The starting design was a 63-residue minibinder with three helices, modelled against a Sushi domain-containing protein from Nematostella vectensis.

Target sequence: MACGVLASASKASPVPYKDVKCKQYPPPAHGQIVCERRDSSKDVHCRVSCNLYYDFEFLAAPDYICSDLDGKWSTQPAALTLPWPNCKIYTRGEPVP

Starting binder: NNVSEADTREVLSLVREPTETFEEDDEILRKLAAMDSPIVRILLPLFQEMIARRRAKAALLHQ

Modelled complex:
């Protein structure tokens, strides 16, 4: 019986962001969003990150989840802000473009 | 139950506010660390990681 146990399913398939079915919020400014579908999952998992020397304006979720079933975003841990923040440079009280 | 929900709202308010300075970050961290709540136990390490990254990146800019 092939349950989640047979899931050599640690294997993830890249999903181009343009193909994610949930609302297409812009990727983070000065950053990027990378998405994947894990085997047997109806969800797409996306992670945001910032370019070198940039970091998020506020706490970003470690995992943004798009459900193919209802087309809605969620976060893990739950209840974090949607959509993700933009990135900016921090210089101890002097933001730099 | 009851405290957890109020704490959840307060935590979300704290972590969603953009900050400009490390002093503001430290103030948020202090407030989070003073709360005895399951949601803080999950979010505090994430917030600490973000603050540490910000400081490491600022240090690189001064090299």
């Amino acid at each position: 019986m092939a349950c989640g146990v047979l899931a050599s399913a640690s294997k993830a398939s890249p999903v181009p962001y343009k193909d994610v079915k949930c609302k297409q919020y812009p990727p983070p400014a000065h950053g990027q969003i990378v998405c994947e579908r894990r085997d047997s999952s109806k969800d797409v998992h996306c992670r945001v990150s910032c370019n070198l020397y940039y970091d998020f304006e506020f706490l970003a979720a470690p995992d943004y989840i798009c459900s193919d079933l209802d087309g809605k975003w969620s976060t893990q841990p739950a209840a974090l802000t949607l959509p993700w923040p933009n990135c900016k440079i921090y210089t101890r009280g002097e933001p730099v473009p | 139950n009851n405290v957890s929900e109020a704490d959840t709202r307060e935590v979300l308010s704290l972590v969603r506010e953009p900050t400009e300075t490390f002093e503001e970050d430290d103030e948020i961290l202090r407030k989070l660390a003073a709360m005895d709540s399951p949601i803080v136990r999950i979010l505090l390490p994430l917030f600490q990681e973000m603050i540490a990254r910000r400081r490491a990146k600022a240090a690189l800019l001064h090299q």

All structures here were computed, and every verdict on binding reflects how a structure prediction model rated the interface, with nothing measured.

The binder laid helix 3 across a surface made mostly of target loops. At one end, its I42, L43, L46 and M50 covered a hydrophobic patch formed by target F58, L59, P62, P77 and L80. Further along, its R53, R54 and K57 gathered around target D55, and its L60 and L61 leaned on target Y53. From helix 1, L12 met target A79 and L80, while V15 made a backbone hydrogen bond with target L59. F22 in helix 2 rested against target R92.

Round 1 tried R54H, which came out far behind the starting design in the prediction. The arginine had lain against target D55 and Y90, hydrogen bonding to Y90 and to the backbone of target F56 and E57. The histidine variant could not be placed with confidence. Histidine is shorter and usually neutral, so it probably could not span that network.

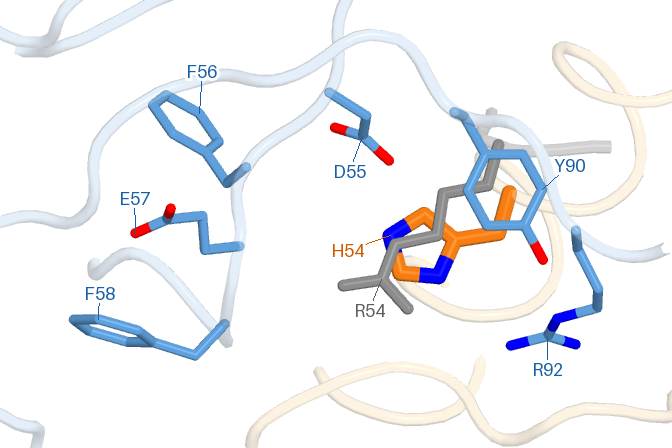
R54H near target D55, F56, E57 and Y90, with the old side chain in gray, the new one in orange and target residues in blue. In every panel, a dashed line is a polar contact in that particular model; the text counts only contacts that most of the models share.

In round 2, R54F also landed far behind in the prediction, again without a reliable binding geometry. Phenylalanine offers a flat face, as arginine does, but its side chain donates no hydrogen bonds. That suggested bulk alone could not replace the polar contacts.

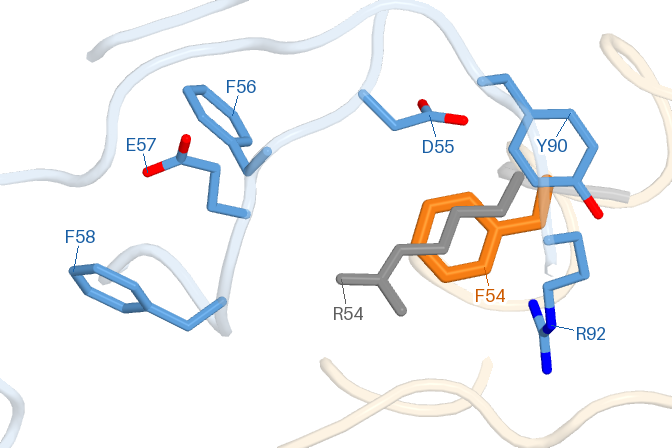
R54F beside target D55, F56, E57 and Y90.

Round 3 combined F47H and R53S in helix 3, and the prediction put the pair behind. Binder position 47 only grazed target L59 with either side chain. Serine at 53 gave up the salt bridge to target D55 and hardly reached it, while binder R54 lost its hydrogen bond to target Y90. The missing charge pair was a plausible cause, but neither mutation was tested alone.

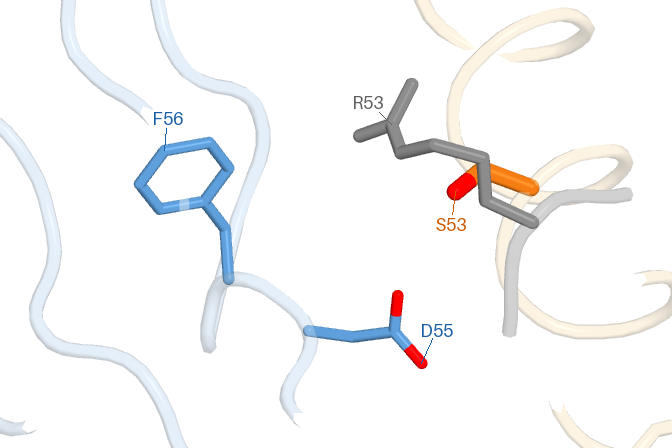
R53S with target D55 and F56.

L43Q, in round 4, came out behind in the prediction. The leucine had sat against target P77 and L80, and the variant had no dependable placement. Glutamine is similar in size, but its amide needs hydrogen bond partners, which those nonpolar side chains presumably left it without.

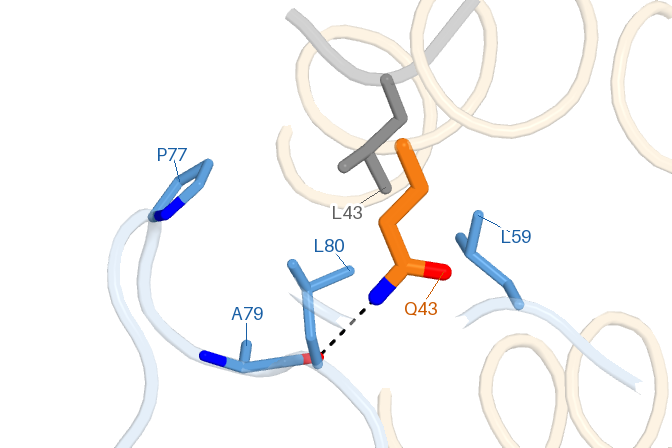
L43Q among target L59, P77, A79 and L80.

Round 5 made L46R and fell behind in the prediction. Leucine had touched target L59, P62 and P77, whereas arginine kept only P62, although binder L43 picked up contact with target L59. A long, charged side chain seemed a poor match for this hydrophobic patch.

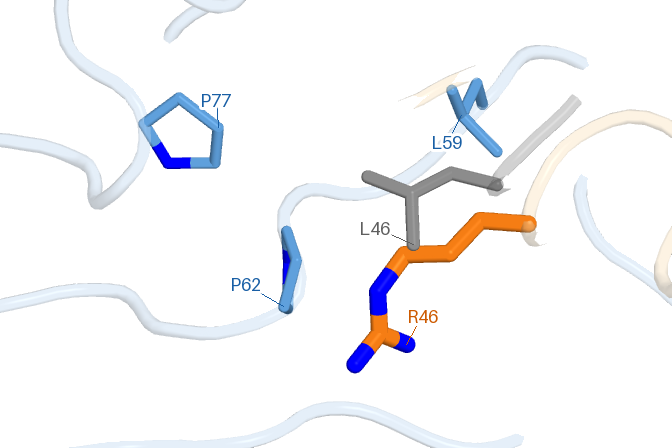
L46R with target L59, P62 and P77.

For round 6 the mutation was E17D, in the loop after helix 1, and it finished far behind in the prediction. The glutamate had only brushed target E57 and F58, yet the variant could not be positioned confidently. Such faint contacts did not explain so large an effect from removing one methylene.

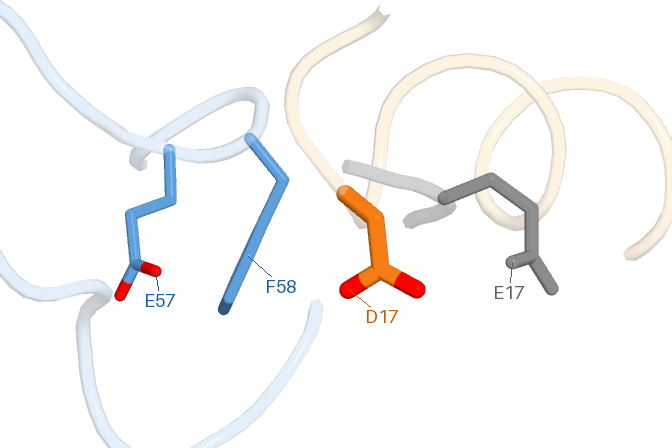
E17D laid onto the earlier design's pose, near target E57 and F58.

Round 7, A6K, came out about level in the prediction. Neither side chain made lasting contact with the target from this spot in helix 1, so the added charge apparently had nothing to act on. The starting design remained the best design so far.

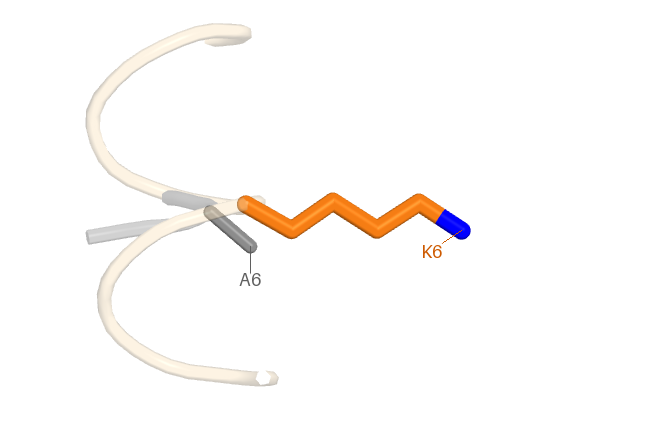
A6K, with no target residue close enough to be drawn.

Round 8 tried F47Y, which came out ahead in the prediction and was carried forward. Both rings only skimmed target L59, so the contacts did not account for the gain. Tyrosine keeps the aromatic ring and adds a hydroxyl, which might suit the edge of an interface, but that was only a guess.

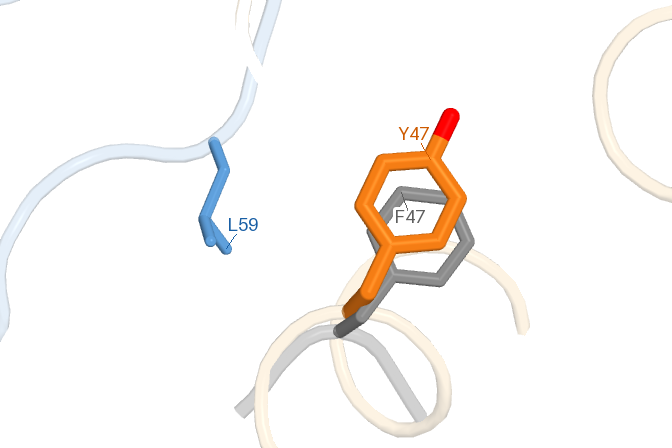
F47Y next to target L59.

In round 9, E20R and M50A together fell far behind the F47Y design in the prediction. The binder's loop residue E20 had formed a salt bridge with target K88, and arginine traded that for a glancing touch on target G93. Binder M50 had covered target F58 and L59, whereas alanine made only faint contact with target D55 and L59. Elsewhere, binder L43 lost target P77, and binder R54 lost its hydrogen bonds to target E57 and Y90. The charge reversal, the lost hydrophobic bulk or both could have unsettled the interface.

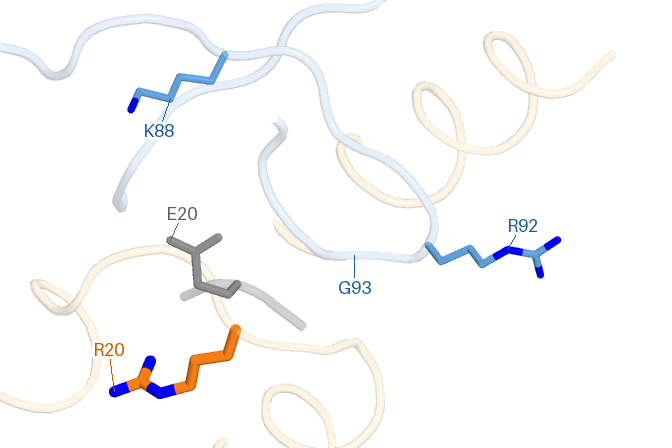
E20R with target K88, R92 and G93.

Round 10 paired K57E with L60I near the end of helix 3, and the prediction left them far behind. The lysine had lain along target Y53, Y54 and D55, with a hydrogen bond to the Y54 backbone and a salt bridge to D55. The leucine had rested on target Y53. No trustworthy pose emerged for the variant. Repulsion between the new glutamate and target D55 seemed likely, though the isoleucine's share could not be separated out.

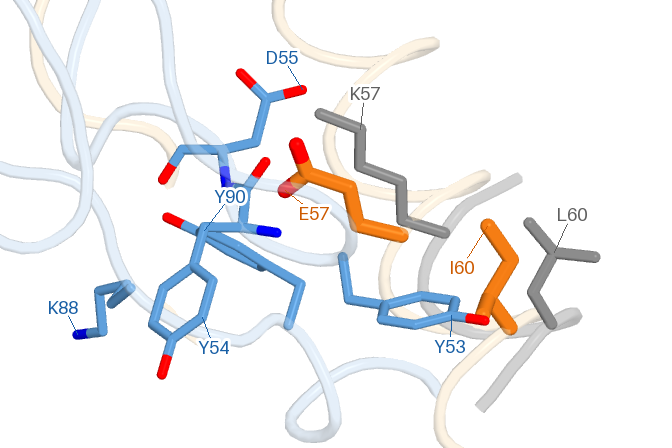
K57E and L60I laid onto the earlier design's pose, near target Y53, Y54 and D55.

With V11A, round 11 moved ahead in the prediction. This helix 1 position had no stable target contact before or after. The binder even lost the salt bridge from E20 to target K88 and the contact from L43 to target P77, so neither appeared essential. The contacts offered no reason for the gain, although alanine generally favors helices more than valine does. The best design so far now carried F47Y and V11A.

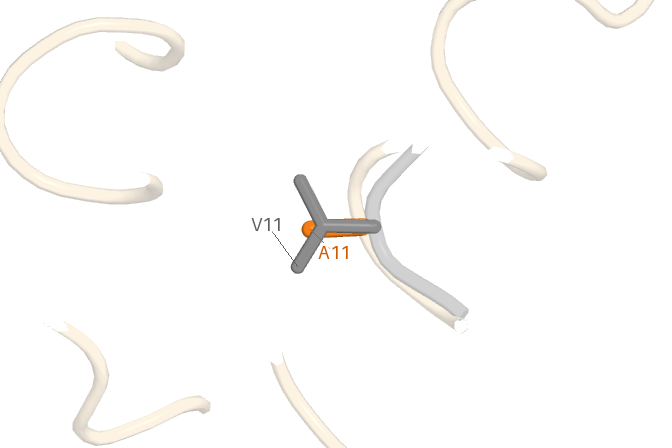
V11A, with no target residue within drawing range.

Round 12 tested R16Q at the end of helix 1 and ended roughly even in the prediction. Arginine had lightly touched target F58 and T81. Glutamine settled against target L80 and T81, hydrogen bonding to both the side chain and the backbone of T81. Those bonds may have done little more than replace bonds to water, and the mutation was not kept.

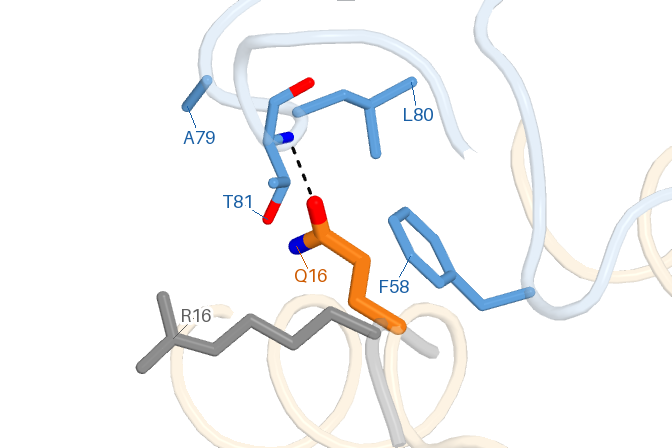
R16Q with target F58, A79, L80 and T81.

S13A, in round 13, made essentially no difference in the prediction and was also left out. Neither serine nor alanine engaged the target consistently from this helix 1 position.

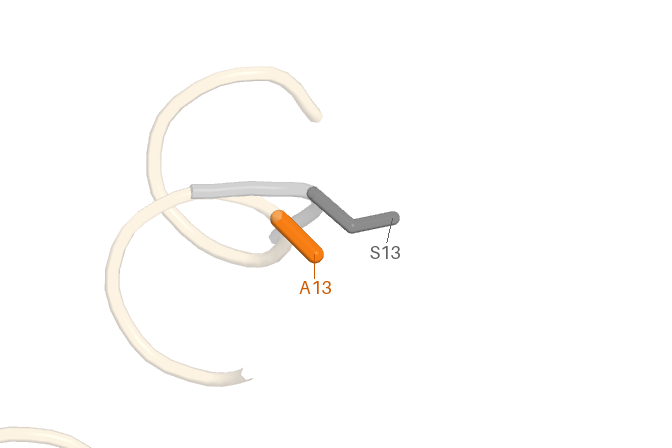
S13A, with no target residue near enough to show.

Round 14 brought E17R and L29E, and the pair came out ahead in the prediction. Like the glutamate before it, binder R17 only brushed target E57 and F58. Position 29 in helix 2 had no persistent target contact either way, while binder R16 gained contact with target T81. A positive charge near target E57 might have helped, but no variant isolated it, and charge alone would not explain the E17D result. Both mutations joined the best design so far.

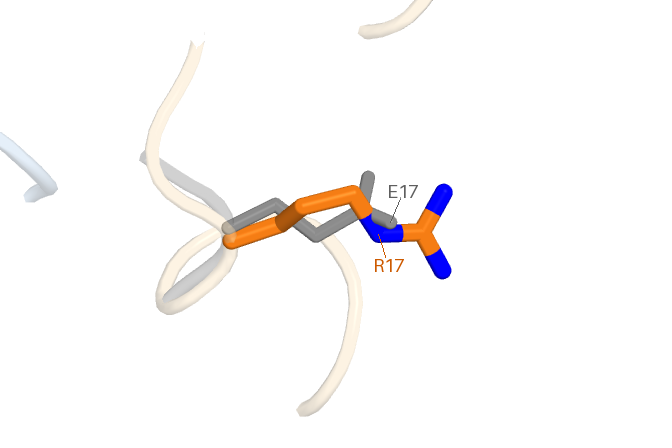
E17R, with no target residue close enough to appear.

In round 15, the prediction placed L46Y with L61G far behind. Tyrosine at 46 held on to target P62 but lost L59 and P77, just as arginine had, and binder L43 regained target P77. Glycine at 61 gave up most of the contact with target Y53. The ring may have fitted poorly, and glycine may also have frayed the end of the helix.

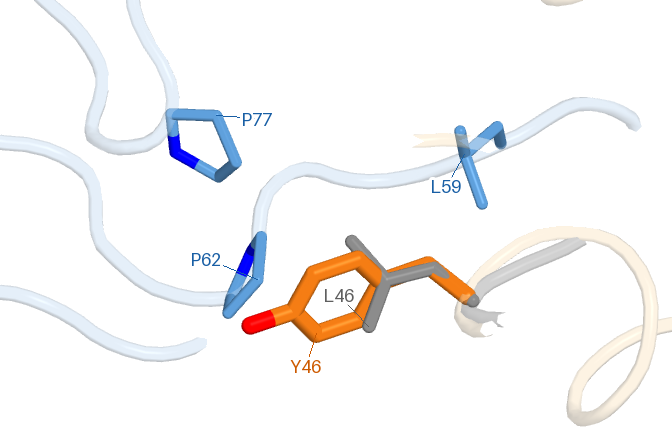
L46Y beside target L59, P62 and P77.

Round 16 combined F22Y and L46T, which trailed far behind in the prediction. Binder F22 had been lying against target R92 and G93, and tyrosine retained just G93. Threonine at 46 reached only target L59, losing P62 and P77. New contacts from binder I39 to target P77 and from binder Y47 to target L59 did not compensate. Threonine was probably too short to bridge the patch, though F22Y could have contributed.

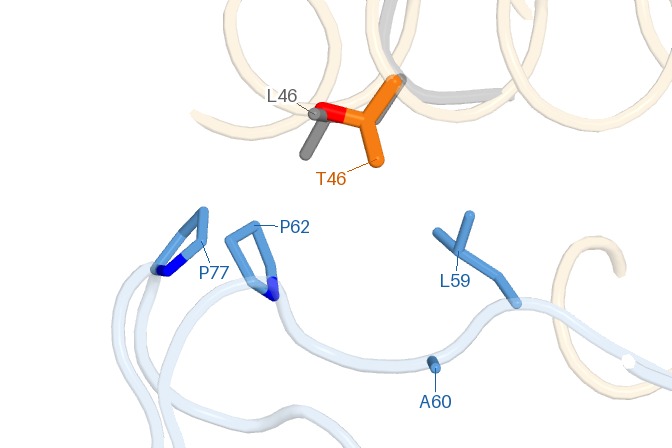
L46T with target L59, A60, P62 and P77.

E20F and R54G, in round 17, came out behind in the prediction. Binder position 20 swapped its contact with target P95 for a backbone hydrogen bond with target R92. Glycine at 54 replaced the arginine's whole network with a backbone hydrogen bond to target D55. The binder's M50, R53 and K57 also lost their close contact with target F58, D55 and Y53, respectively. Meanwhile, target R92 gained a hydrogen bond from binder T19 and a salt bridge from binder D25, and binder F22 met target Y90. These additions may have made the setback milder than those of R54H and R54F, although the parent design differed too.

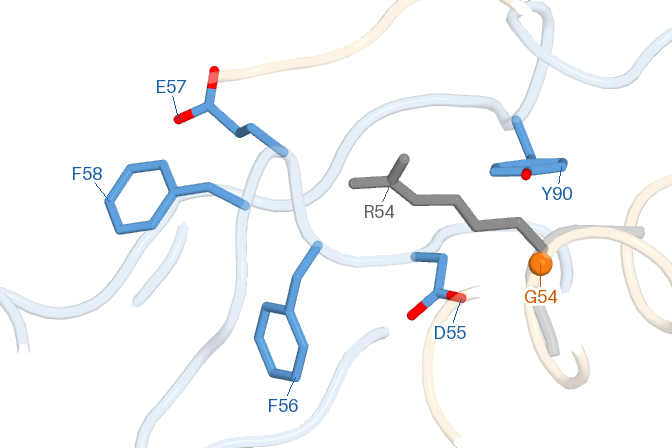
R54G among target D55, F56, E57 and Y90.

Round 18 applied R16Q to the best design so far, now containing E17R and L29E, and the prediction had the two about level. Here the arginine already touched and hydrogen bonded to target T81. Glutamine did the same, adding a bond to that residue's backbone and contact with target F58. Once more the extra contacts brought no predicted advantage, and arginine stayed.

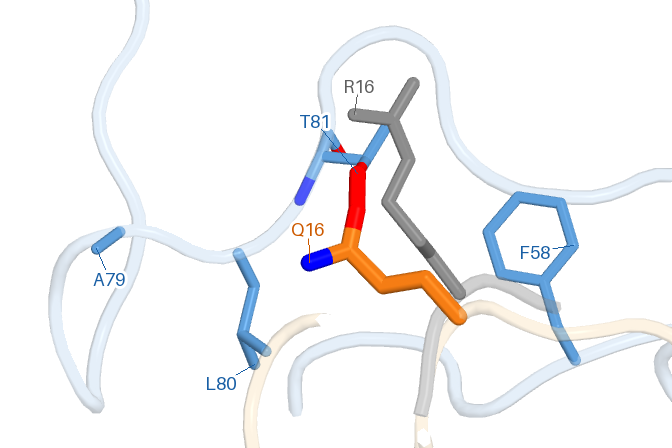
R16Q near target F58, A79, L80 and T81.

The best design overall was the one from round 14, carrying V11A, E17R, L29E and F47Y. It came out far ahead of the start in the prediction, with a confidently modelled interface.

Final binder: NNVSEADTREALSLVRRPTETFEEDDEIERKLAAMDSPIVRILLPLYQEMIARRRAKAALLHQ

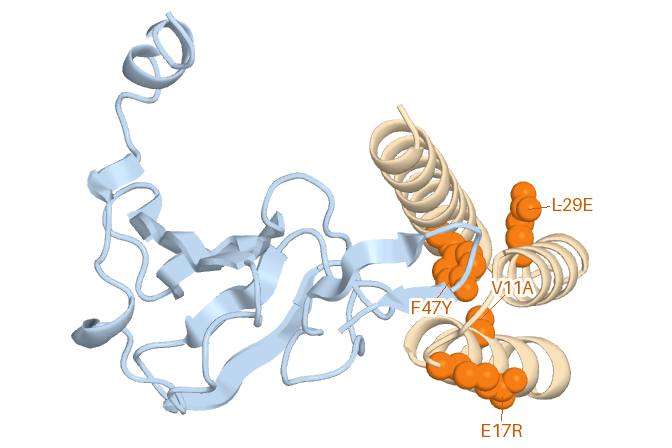
The whole final complex, with the target in pale blue, the binder in pale orange and the side chains changed by V11A, E17R, L29E and F47Y as orange spheres.

For this target, the predictions favored a helix with a basic stretch and a hydrophobic stretch. The clearest requirement was arginine at binder position 54, reaching target Y90 and the backbone of F56 and E57. Binder R53 and K57 flanked it with salt bridges to target D55, although both were changed only alongside other mutations. Over the hydrophobic patch, the predictions favored leucine at binder positions 43 and 46 and probably a side chain as substantial as methionine at 50. The changes to avoid were shortening or reversing the basic residues, putting polar or differently sized side chains on the patch, and placing aspartate at binder position 17. The predicted gains came from positions with little or no target contact: tyrosine at 47, alanine at 11, and arginine at 17 together with glutamate at 29, all with the central interface residues left in place.